A helical minibinder for ParB, one step at a time

The starting design was a 64-residue minibinder of three helices, rich in lysine and glutamate. Its target was the chromosome partitioning protein ParB from Haladaptatus, possibly a single domain of it. How the design sat on ParB was uncertain, because the prediction did not settle on a reliable placement.

Target sequence: MVQILAINTVRPSQLYLSSQKLAAVLEWFDFANPSYDPLPIAEYGDELYLLDGHTRAFVAHLGGIKQVRVTREQSILEQEDKQVYHECFAWCADAELRTVSDLSGRILNPEVYQKLWIDRCQQVAEQLE

Starting binder: NLDDLSIEELQEIIEKYIEKIEDGKDLEEALKKVIEYLKNADDEEEAKEILKKIIKEFEKKMAQ

A model of the two together, with the target as the first chain:
């Protein structure tokens, strides 16, 4: 079920943004008429976390959009790879990231994004297998 | 013409649009941090393209 939430009530689960993904979202994102698939969220430890769509959420923020469309996808935290999400939540909490606006200082070029984020998550996932 | 502008000039244009938005100071602060990271990127032209796209989207929004 799609809900509308204030964007500042949802915590990120991603430490970085890719400059390439940012450019790609800006190619289609319309600040005047935002149209995007609802952002998946889940509850963890009394907080709401964004599970995916961080770049879309960040672009919405740049457009002055205060509320976003979300879907609750709690079952994602019940799958075999749930520990990858738990690690991501802990990393973001340790970095004191409270909203997607806190990612404004964490934009990386694609090569560094691959090393510092994608490969990091893949290593955790591989250790859990 | 946006293509002839520096990153700083593109930033000034965006800040003028943000001034017209309620609670735009938070967006201005976030955008300054974005620009600072883009200046440290390997590709200044990619940074300028991102900023130009942001300006075009603000222009669309203000036209409504």
């Amino acid at each position: 079920m799609v809900q509308i939430l204030a964007i500042n009530t949802v915590r990120p689960s991603q430490l970085y943004l890719s400059s390439q993904k940012l450019a790609a979202v800006l190619e289609w994102f319309d600040f005047a008429n935002p149209s995007y698939d609802p952002l998946p969220i889940a509850e963890y430890g009394d907080e709401l976390y964004l599970l995916d769509g961080h770049t879309r959420a960040f672009v919405a923020h740049l457009g002055g959009i205060k509320q976003v469309r979300v879907t609750r996808e709690q079952s994602i935290l019940e799958q075999e790879d749930k520990q990858v999400y738990h690690e991501c939540f802990a990393w973001c909490a340790d970095a004191e990231l409270r909203t997607v606006s806190d990612l404004s200082g964490r934009i990386l070029n694609p090569e560094v994004y691959q090393k510092l984020w994608i490969d990091r998550c893949q290593q955790v996932a591989e250790q859990l297998e | 013409n946006l293509d002839d502008l520096s990153i700083e000039e593109l930033q000034e244009i965006i800040e003028k649009y943000i001034e017209k938005i309620e609670d735009g100071k938070d967006l201005e602060e976030a955008l300054k941090k974005v620009i600072e990271y883009l200046k440290n990127a390997d590709d200044e032209e990619e940074a300028k393209e991102i900023l130009k796209k942001i300006i075009k989207e603000f222009e669309k929004k203000m036209a409504q």

All structures and outcomes here came from computation, with no affinities measured. Each step mutated the binder and was compared with the best design so far, initially the starting sequence.

Step 1, Lys61→Leu in the binder's third helix, gave a poorer predicted binder. A long, positively charged side chain became a branched hydrophobic one. Neither version could be placed reliably on ParB, so no particular contact explained the decline, and the lysine stayed.

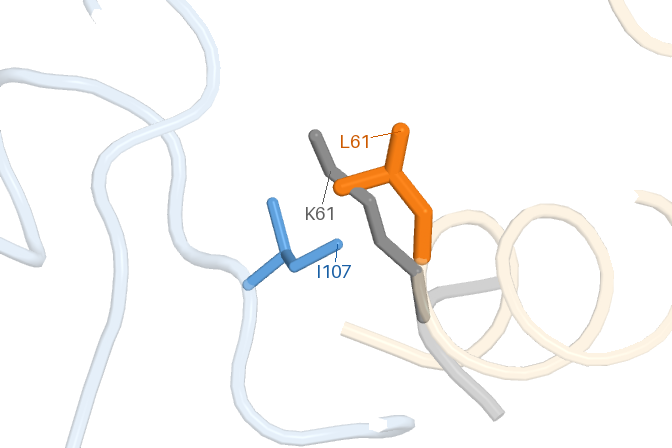
Lys61→Leu near target Ile107, with the old binder laid onto the new pose, the old side chain in gray, the new one in orange and target residues in blue. These views use one predicted model apiece and draw its polar contacts as dashes; the discussion ignores those that don't recur across predictions.

In step 2, Phe58→Met, computed binding went down. This third-helix position remained hydrophobic but exchanged a rigid aromatic ring for a flexible chain. With the binding mode still unresolved, the cause was unclear. The binder kept its phenylalanine.

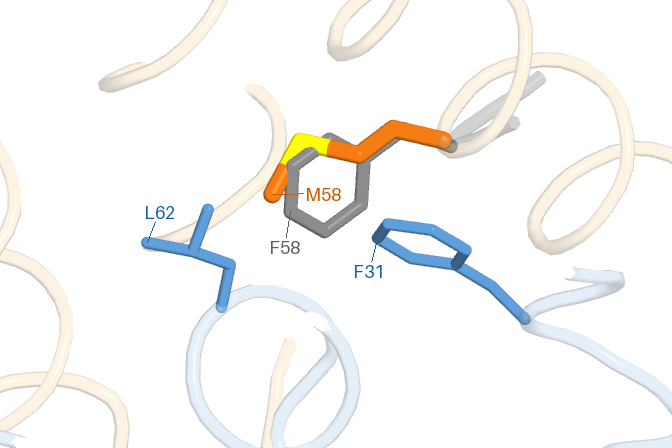
Binder Phe58→Met, shown with target Phe31 and Leu62.

Step 3 tried Glu46→Tyr, which left predicted binding about the same. An aromatic ring replaced a negative charge early in the third helix, but the binder still found no definite seat on the target. The mutation was not adopted.

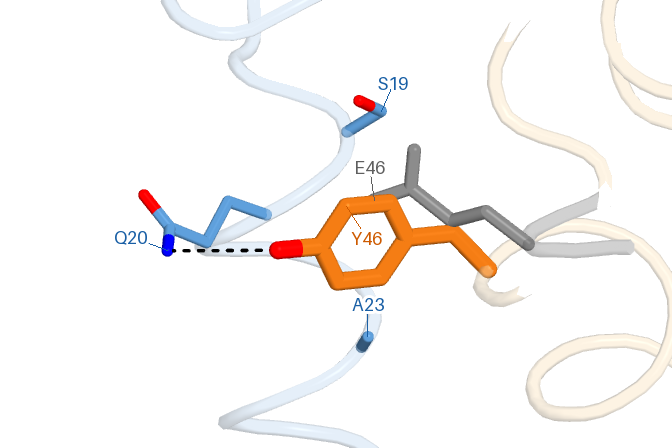
Glu46→Tyr, shown with target Ser19, Gln20 and Ala23.

Lys61→Glu, in step 4, was predicted to be harmful. It reversed the charge at this position while keeping a flexible, polar side chain. The placement was too uncertain to blame any repelling group on ParB, and the mutation was dropped.

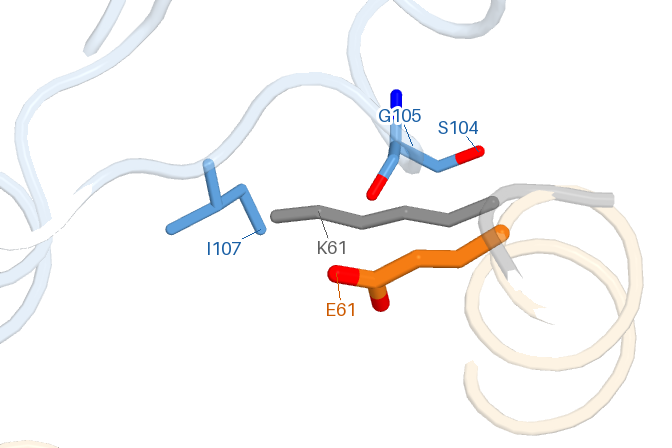
Lys61→Glu near target Ser104, Gly105 and Ile107, with the old binder laid onto the new pose.

Step 5, Lys61→Trp, was inferior by the score. The large indole offered plenty of surface for burial, yet produced no dependable interface. Lysine had now outranked aliphatic, acidic and aromatic replacements, although none of these models could show why.

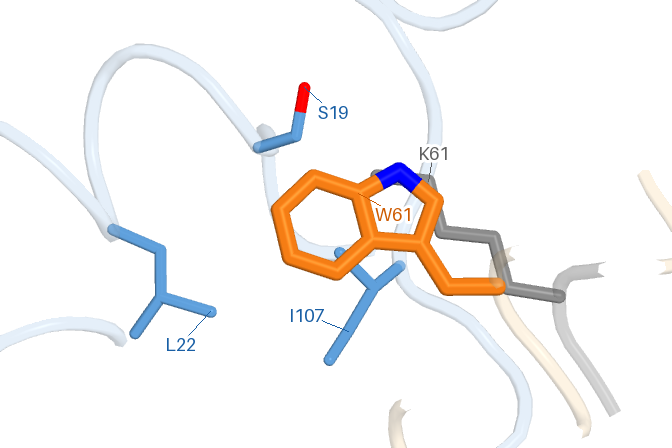
Lys61→Trp near target Ser19, Leu22 and Ile107, with the old binder laid onto the new pose.

With Glu22→Ile in step 6, the design was predicted to bind worse. The mutation put a hydrophobic residue in the loop between the first two helices. Such residues are often costly when left in water, but with no trustworthy complex that was only a possibility. Glutamate was retained.

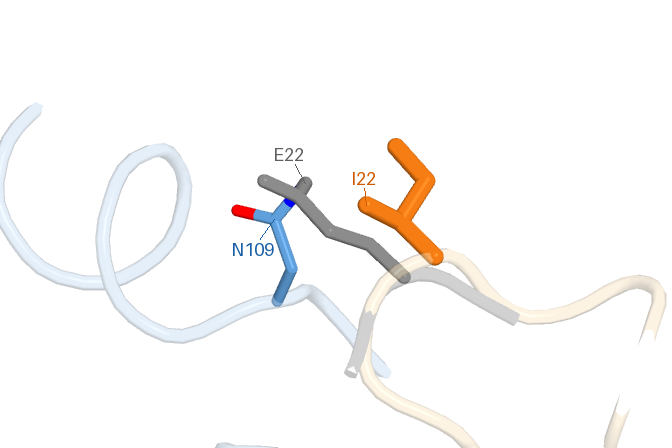
Glu22→Ile near target Asn109, with the old binder laid onto the new pose.

Step 7 made Lys53→Gln, and computed binding fell. Glutamine could still form hydrogen bonds from this third-helix position, but lacked the charge for a salt bridge. No partner could be assigned to either residue, and the starting design remained the best so far.

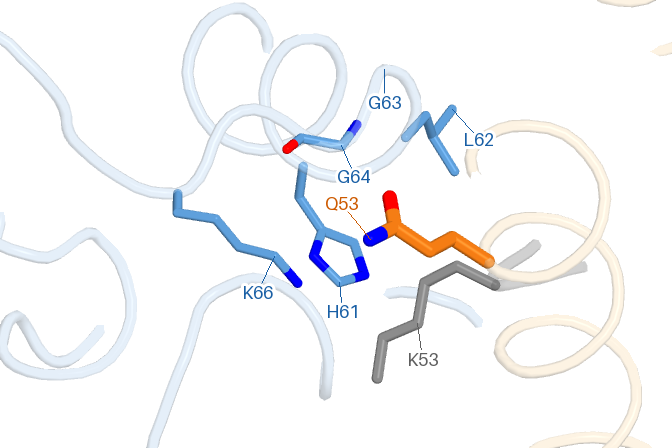
Lys53→Gln near target His61, Leu62 and Lys66, with the old binder laid onto the new pose.

Step 8 combined Lys33→Tyr + Glu57→Gly, with no appreciable change in predicted binding. The second helix gained an aromatic ring, while the third lost an acidic side chain to glycine, which tends to loosen helices. The orientation on ParB stayed undetermined. The two effects might have been small or might have cancelled, and neither mutation was kept.

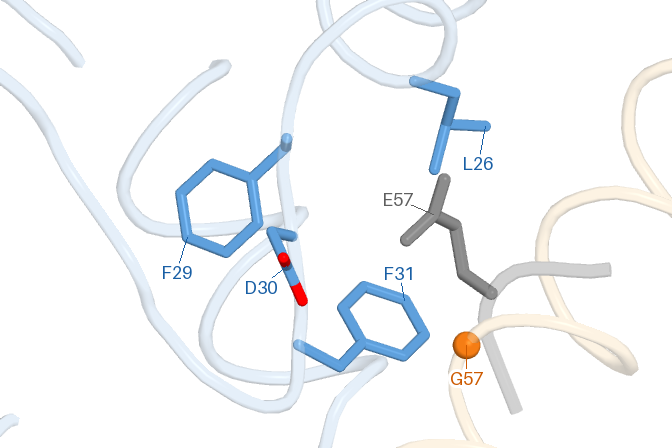
Glu57→Gly, shown with target Leu26, Phe29, Asp30 and Phe31.

Asp23→Lys, step 9, made a poorer predicted binder. It reversed a charge in the loop before the second helix. Once again there were no reliable contacts to interpret, and aspartate stayed.

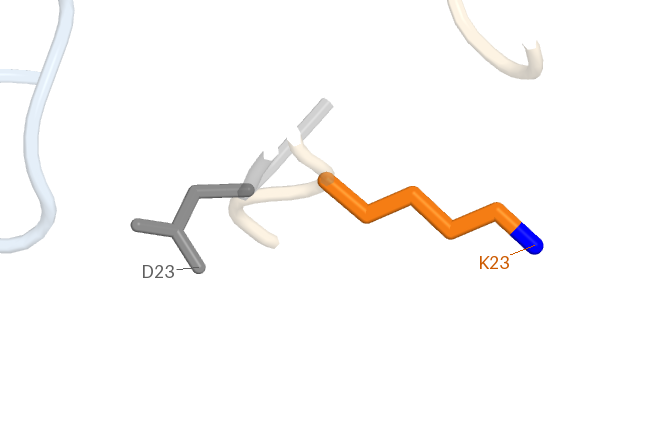
Asp23→Lys, with the old binder laid onto the new pose and no target residue close enough to be drawn.

In step 10, Phe58→Glu was predicted to be harmful. Replacing a hydrophobic ring with a carboxylate could have disturbed either the binder's own packing or an interface, and the uncertain models could not distinguish these. Phenylalanine, now preferred to both methionine and glutamate, was retained.

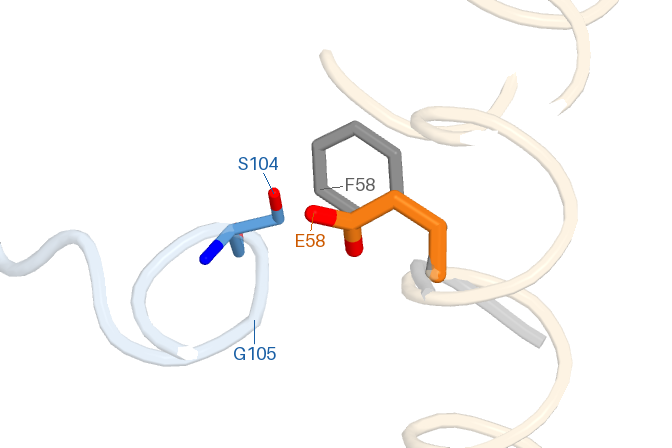
Binder Phe58→Glu near target Ser104 and Gly105, with the old binder laid onto the new pose.

Step 11, Glu57→Asn, was superior by the score. The binder now took up a well-defined position on ParB. From the third helix, Asn57 hydrogen-bonded to the backbone of target Phe29 and Phe31 and lay against Phe31. An asparagine amide can both donate and accept hydrogen bonds, which suits the exposed peptide groups of a loop. Removing a negative charge near target Asp30 may also have helped, although the glycine in step 8 had removed it too, without a gain for that pair. The Asn57 variant became the best design so far.

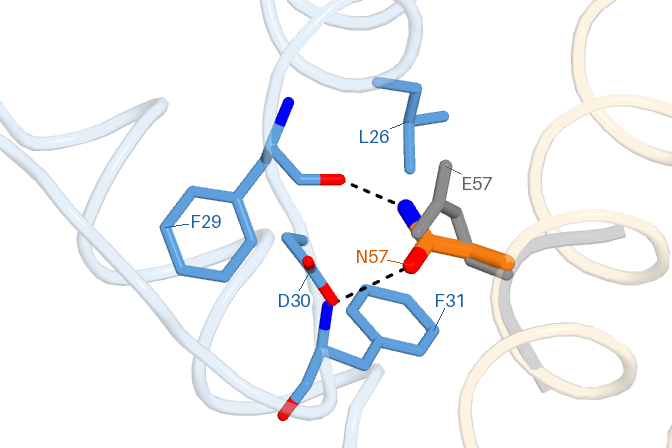
Glu57→Asn, shown with target Leu26, Phe29, Asp30 and Phe31.

Step 12 introduced Asn57→Ile + Lys60→His, and computed binding went down sharply. Both positions had faced the same target loop: Asn57 bonded to its backbone, while binder Lys60 rested on target Asp30 and formed a salt bridge with it. Isoleucine has no side-chain hydrogen-bonding groups, and histidine is shorter than lysine and mostly uncharged. The defined binding mode disappeared. Either mutation could have been responsible, and both were discarded.

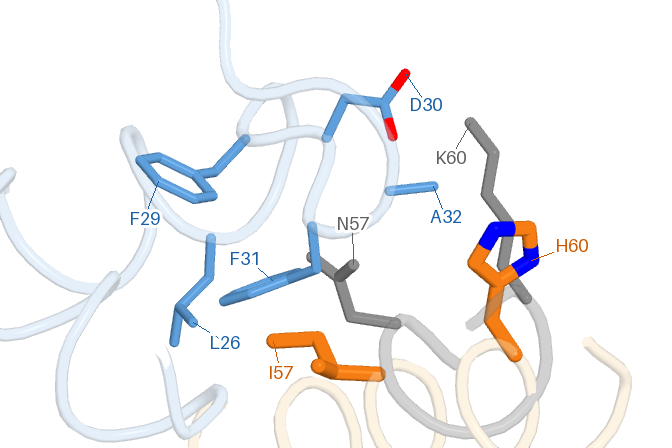
Asn57→Ile + Lys60→His, shown with target Leu26, Phe29, Asp30, Phe31 and Ala32.

The design in step 13, Tyr37→Asp + Ile54→Ala, was predicted to bind far worse. Tyr37, in the second helix, had lain against target Ile107 and Leu108, while Ile54, in the third, had touched target Leu26. The pair put a charge beside one hydrophobic patch and withdrew bulk from another, which plausibly explained why the binder could no longer be placed reliably. The separate costs were unknown, and the Asn57 design stood.

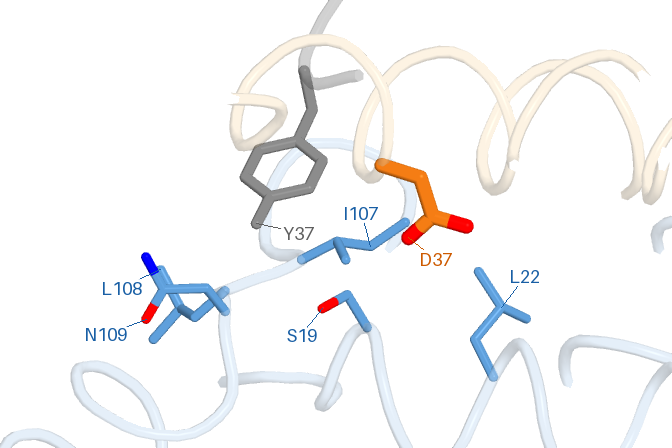
Tyr37→Asp near target Ile107, Leu108 and Asn109, with the variant laid onto the earlier design's pose.

Step 14 made Tyr37→Ser, which gave a far better predicted binder. Where the tyrosine had leaned on target Ile107 and Leu108, serine fitted against Gly105 and Ile107 and hydrogen-bonded to the backbone of Gly105. A small, neutral hydroxyl probably let the helix nestle against this loop in a way that a bulky ring could not. Aspartate is also small, but it had brought a charge and had been paired with Ile54→Ala.

The effects reached beyond the mutated site. Binder Asp23 gained a salt bridge with target Lys66, and binder Leu27 lost contact with target Leu62, suggesting that the binder had shifted. Ser37 joined Asn57 in the best design so far.

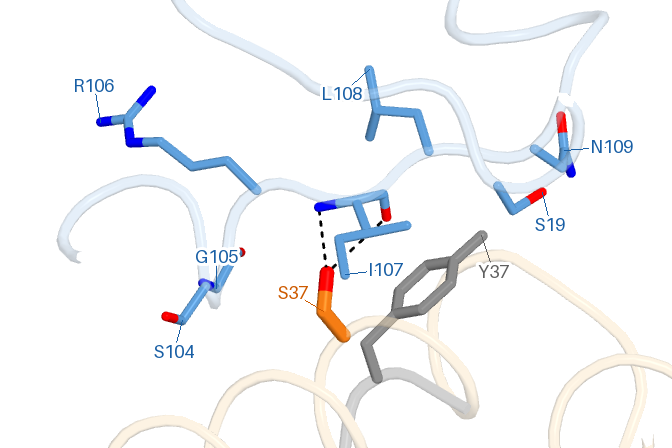
Tyr37→Ser, shown with target Ser104, Gly105, Arg106, Ile107 and Leu108.

In step 15, Ala30→Thr + Ala41→Asn was predicted to be helpful. Both mutations lay in the second helix. Ala30 had only grazed target His61, Ser101 and Ser104, whereas threonine reached target Phe58 and hydrogen-bonded to His61. With both a methyl and a hydroxyl, threonine suited this mixed surface.

Farther along the helix, Ala41 had made a hydrogen bond through its own backbone to target Asn109. Asn41 instead bonded to the backbone of target Ile107 and lay against Leu108 and Asn109, pairing another amide with a loop. Neither mutation was tested alone, so the gain belonged to the pair, and both were carried forward.

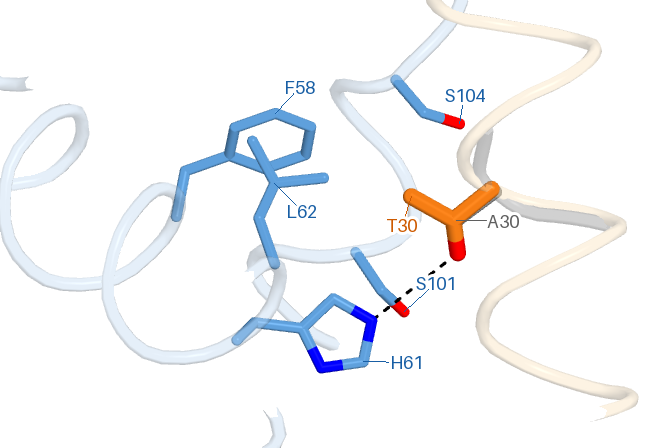
Ala30→Thr, shown with target Phe58, His61, Leu62, Ser101 and Ser104.

Step 16, Asp23→Gly + Asn57→Leu, was roughly neutral for predicted binding. Glycine gave up the salt bridge with target Lys66 and hardly reached that residue. Leucine gave up the backbone hydrogen bonds of Asn57, but nestled among target Leu26, Phe29 and Phe31. Binder Ile50 also lost contact with target Ser19.

Hydrophobic contact may have made up for the lost polar bonds, so in this design neither the amide nor the salt bridge appeared indispensable. This did not clear the isoleucine of step 12, which has a different shape and came with a different partner mutation in an earlier design. With no gain, Asp23 and Asn57 stayed.

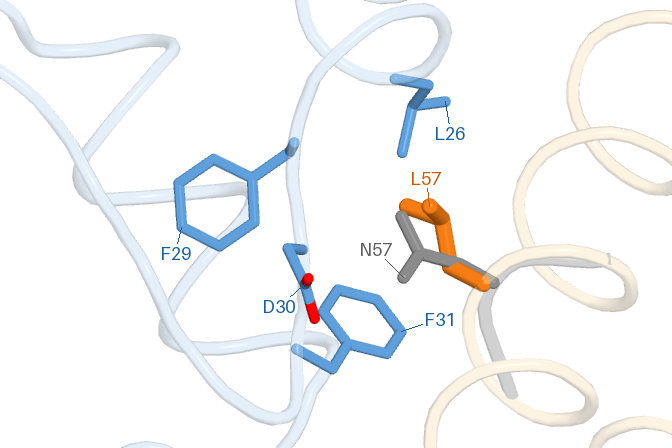
Asn57→Leu, shown with target Leu26, Phe29, Asp30 and Phe31.

Step 17, Leu27→Arg + Val34→Asp, was far inferior by the score. Both second-helix positions gained hydrogen bonds nonetheless. Arg27 kept the leucine's contact with target His61 and bonded to its backbone, but brought a positive charge close to target Lys66. Val34 had sat against target Phe58, Ser104 and Ile107, with a backbone-to-backbone hydrogen bond to Ser104. Aspartate occupied the same spot, bonding to Ser104 and the backbone of Gly105.

Elsewhere, binder Asn41 gained a bond to the backbone of target Asn109, while Thr30 lost contact with target Phe58 and Ser37 no longer packed against Ile107. The new bonds probably could not repay the cost of placing a carboxylate among hydrophobic side chains and two positive charges together. The blame could not be divided, and both mutations were rejected.

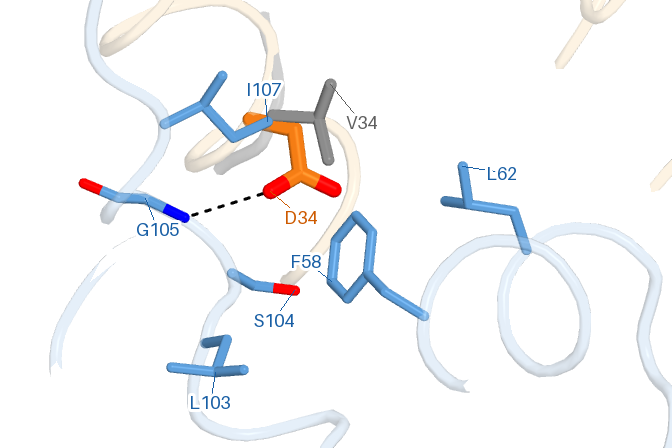
Val34→Asp, shown with target Phe58, Ser104, Gly105 and Ile107.

The best design overall came from step 15 and carried Ala30→Thr + Tyr37→Ser + Ala41→Asn + Glu57→Asn. It was predicted to bind far better than the start, with a confidently modelled interface.

Final binder: NLDDLSIEELQEIIEKYIEKIEDGKDLEETLKKVIESLKNNDDEEEAKEILKKIIKNFEKKMAQ

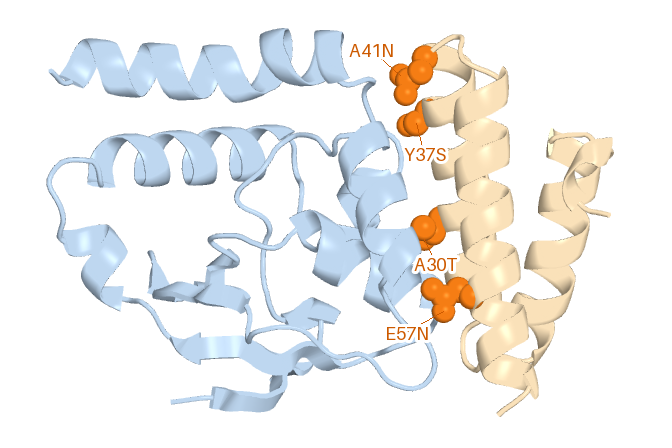
The final complex, with the target in pale blue, the binder in pale orange and the side chains that differ from the start as orange spheres.

On this target, the predictions favored two helices presenting neutral polar groups to loop backbone and hydrophobic groups to the patches alongside. In the second helix, the clearest preference was for a small hydroxyl at position 37, where serine finally bonded to the backbone from target Ser104 through Ile107. Thr30 and Asn41 were favored together, meeting target His61 and the Ile107 backbone respectively. Hydrophobic Leu27 lay against target His61, and Val34 against target Phe58 and Ile107.

In the third helix, position 57 favored asparagine over glutamate at the target's Phe29 to Phe31 loop, with leucine apparently tolerated. Binder Ile50 covered target Leu22 and Ala23, Ile54 covered Leu26, and the binder's Phe58 and Lys61 both met target Phe31. Salt bridges joined binder Lys53 to target Glu27 and binder Asp23 to target Lys66. Replacements at binder positions 23, 53, 58 and 61 never improved predicted binding, though most were tried before the placement was clear.

The predictions argued against a bulky ring at position 37. With less certainty, since the mutations came in pairs, they also disfavored carboxylates at 34 or 37, a positive charge near target Lys66, trimming Ile54, and giving up the polar contacts of Asn57 and Lys60 together. Additional hydrogen bonds alone did not ensure a better predicted binder.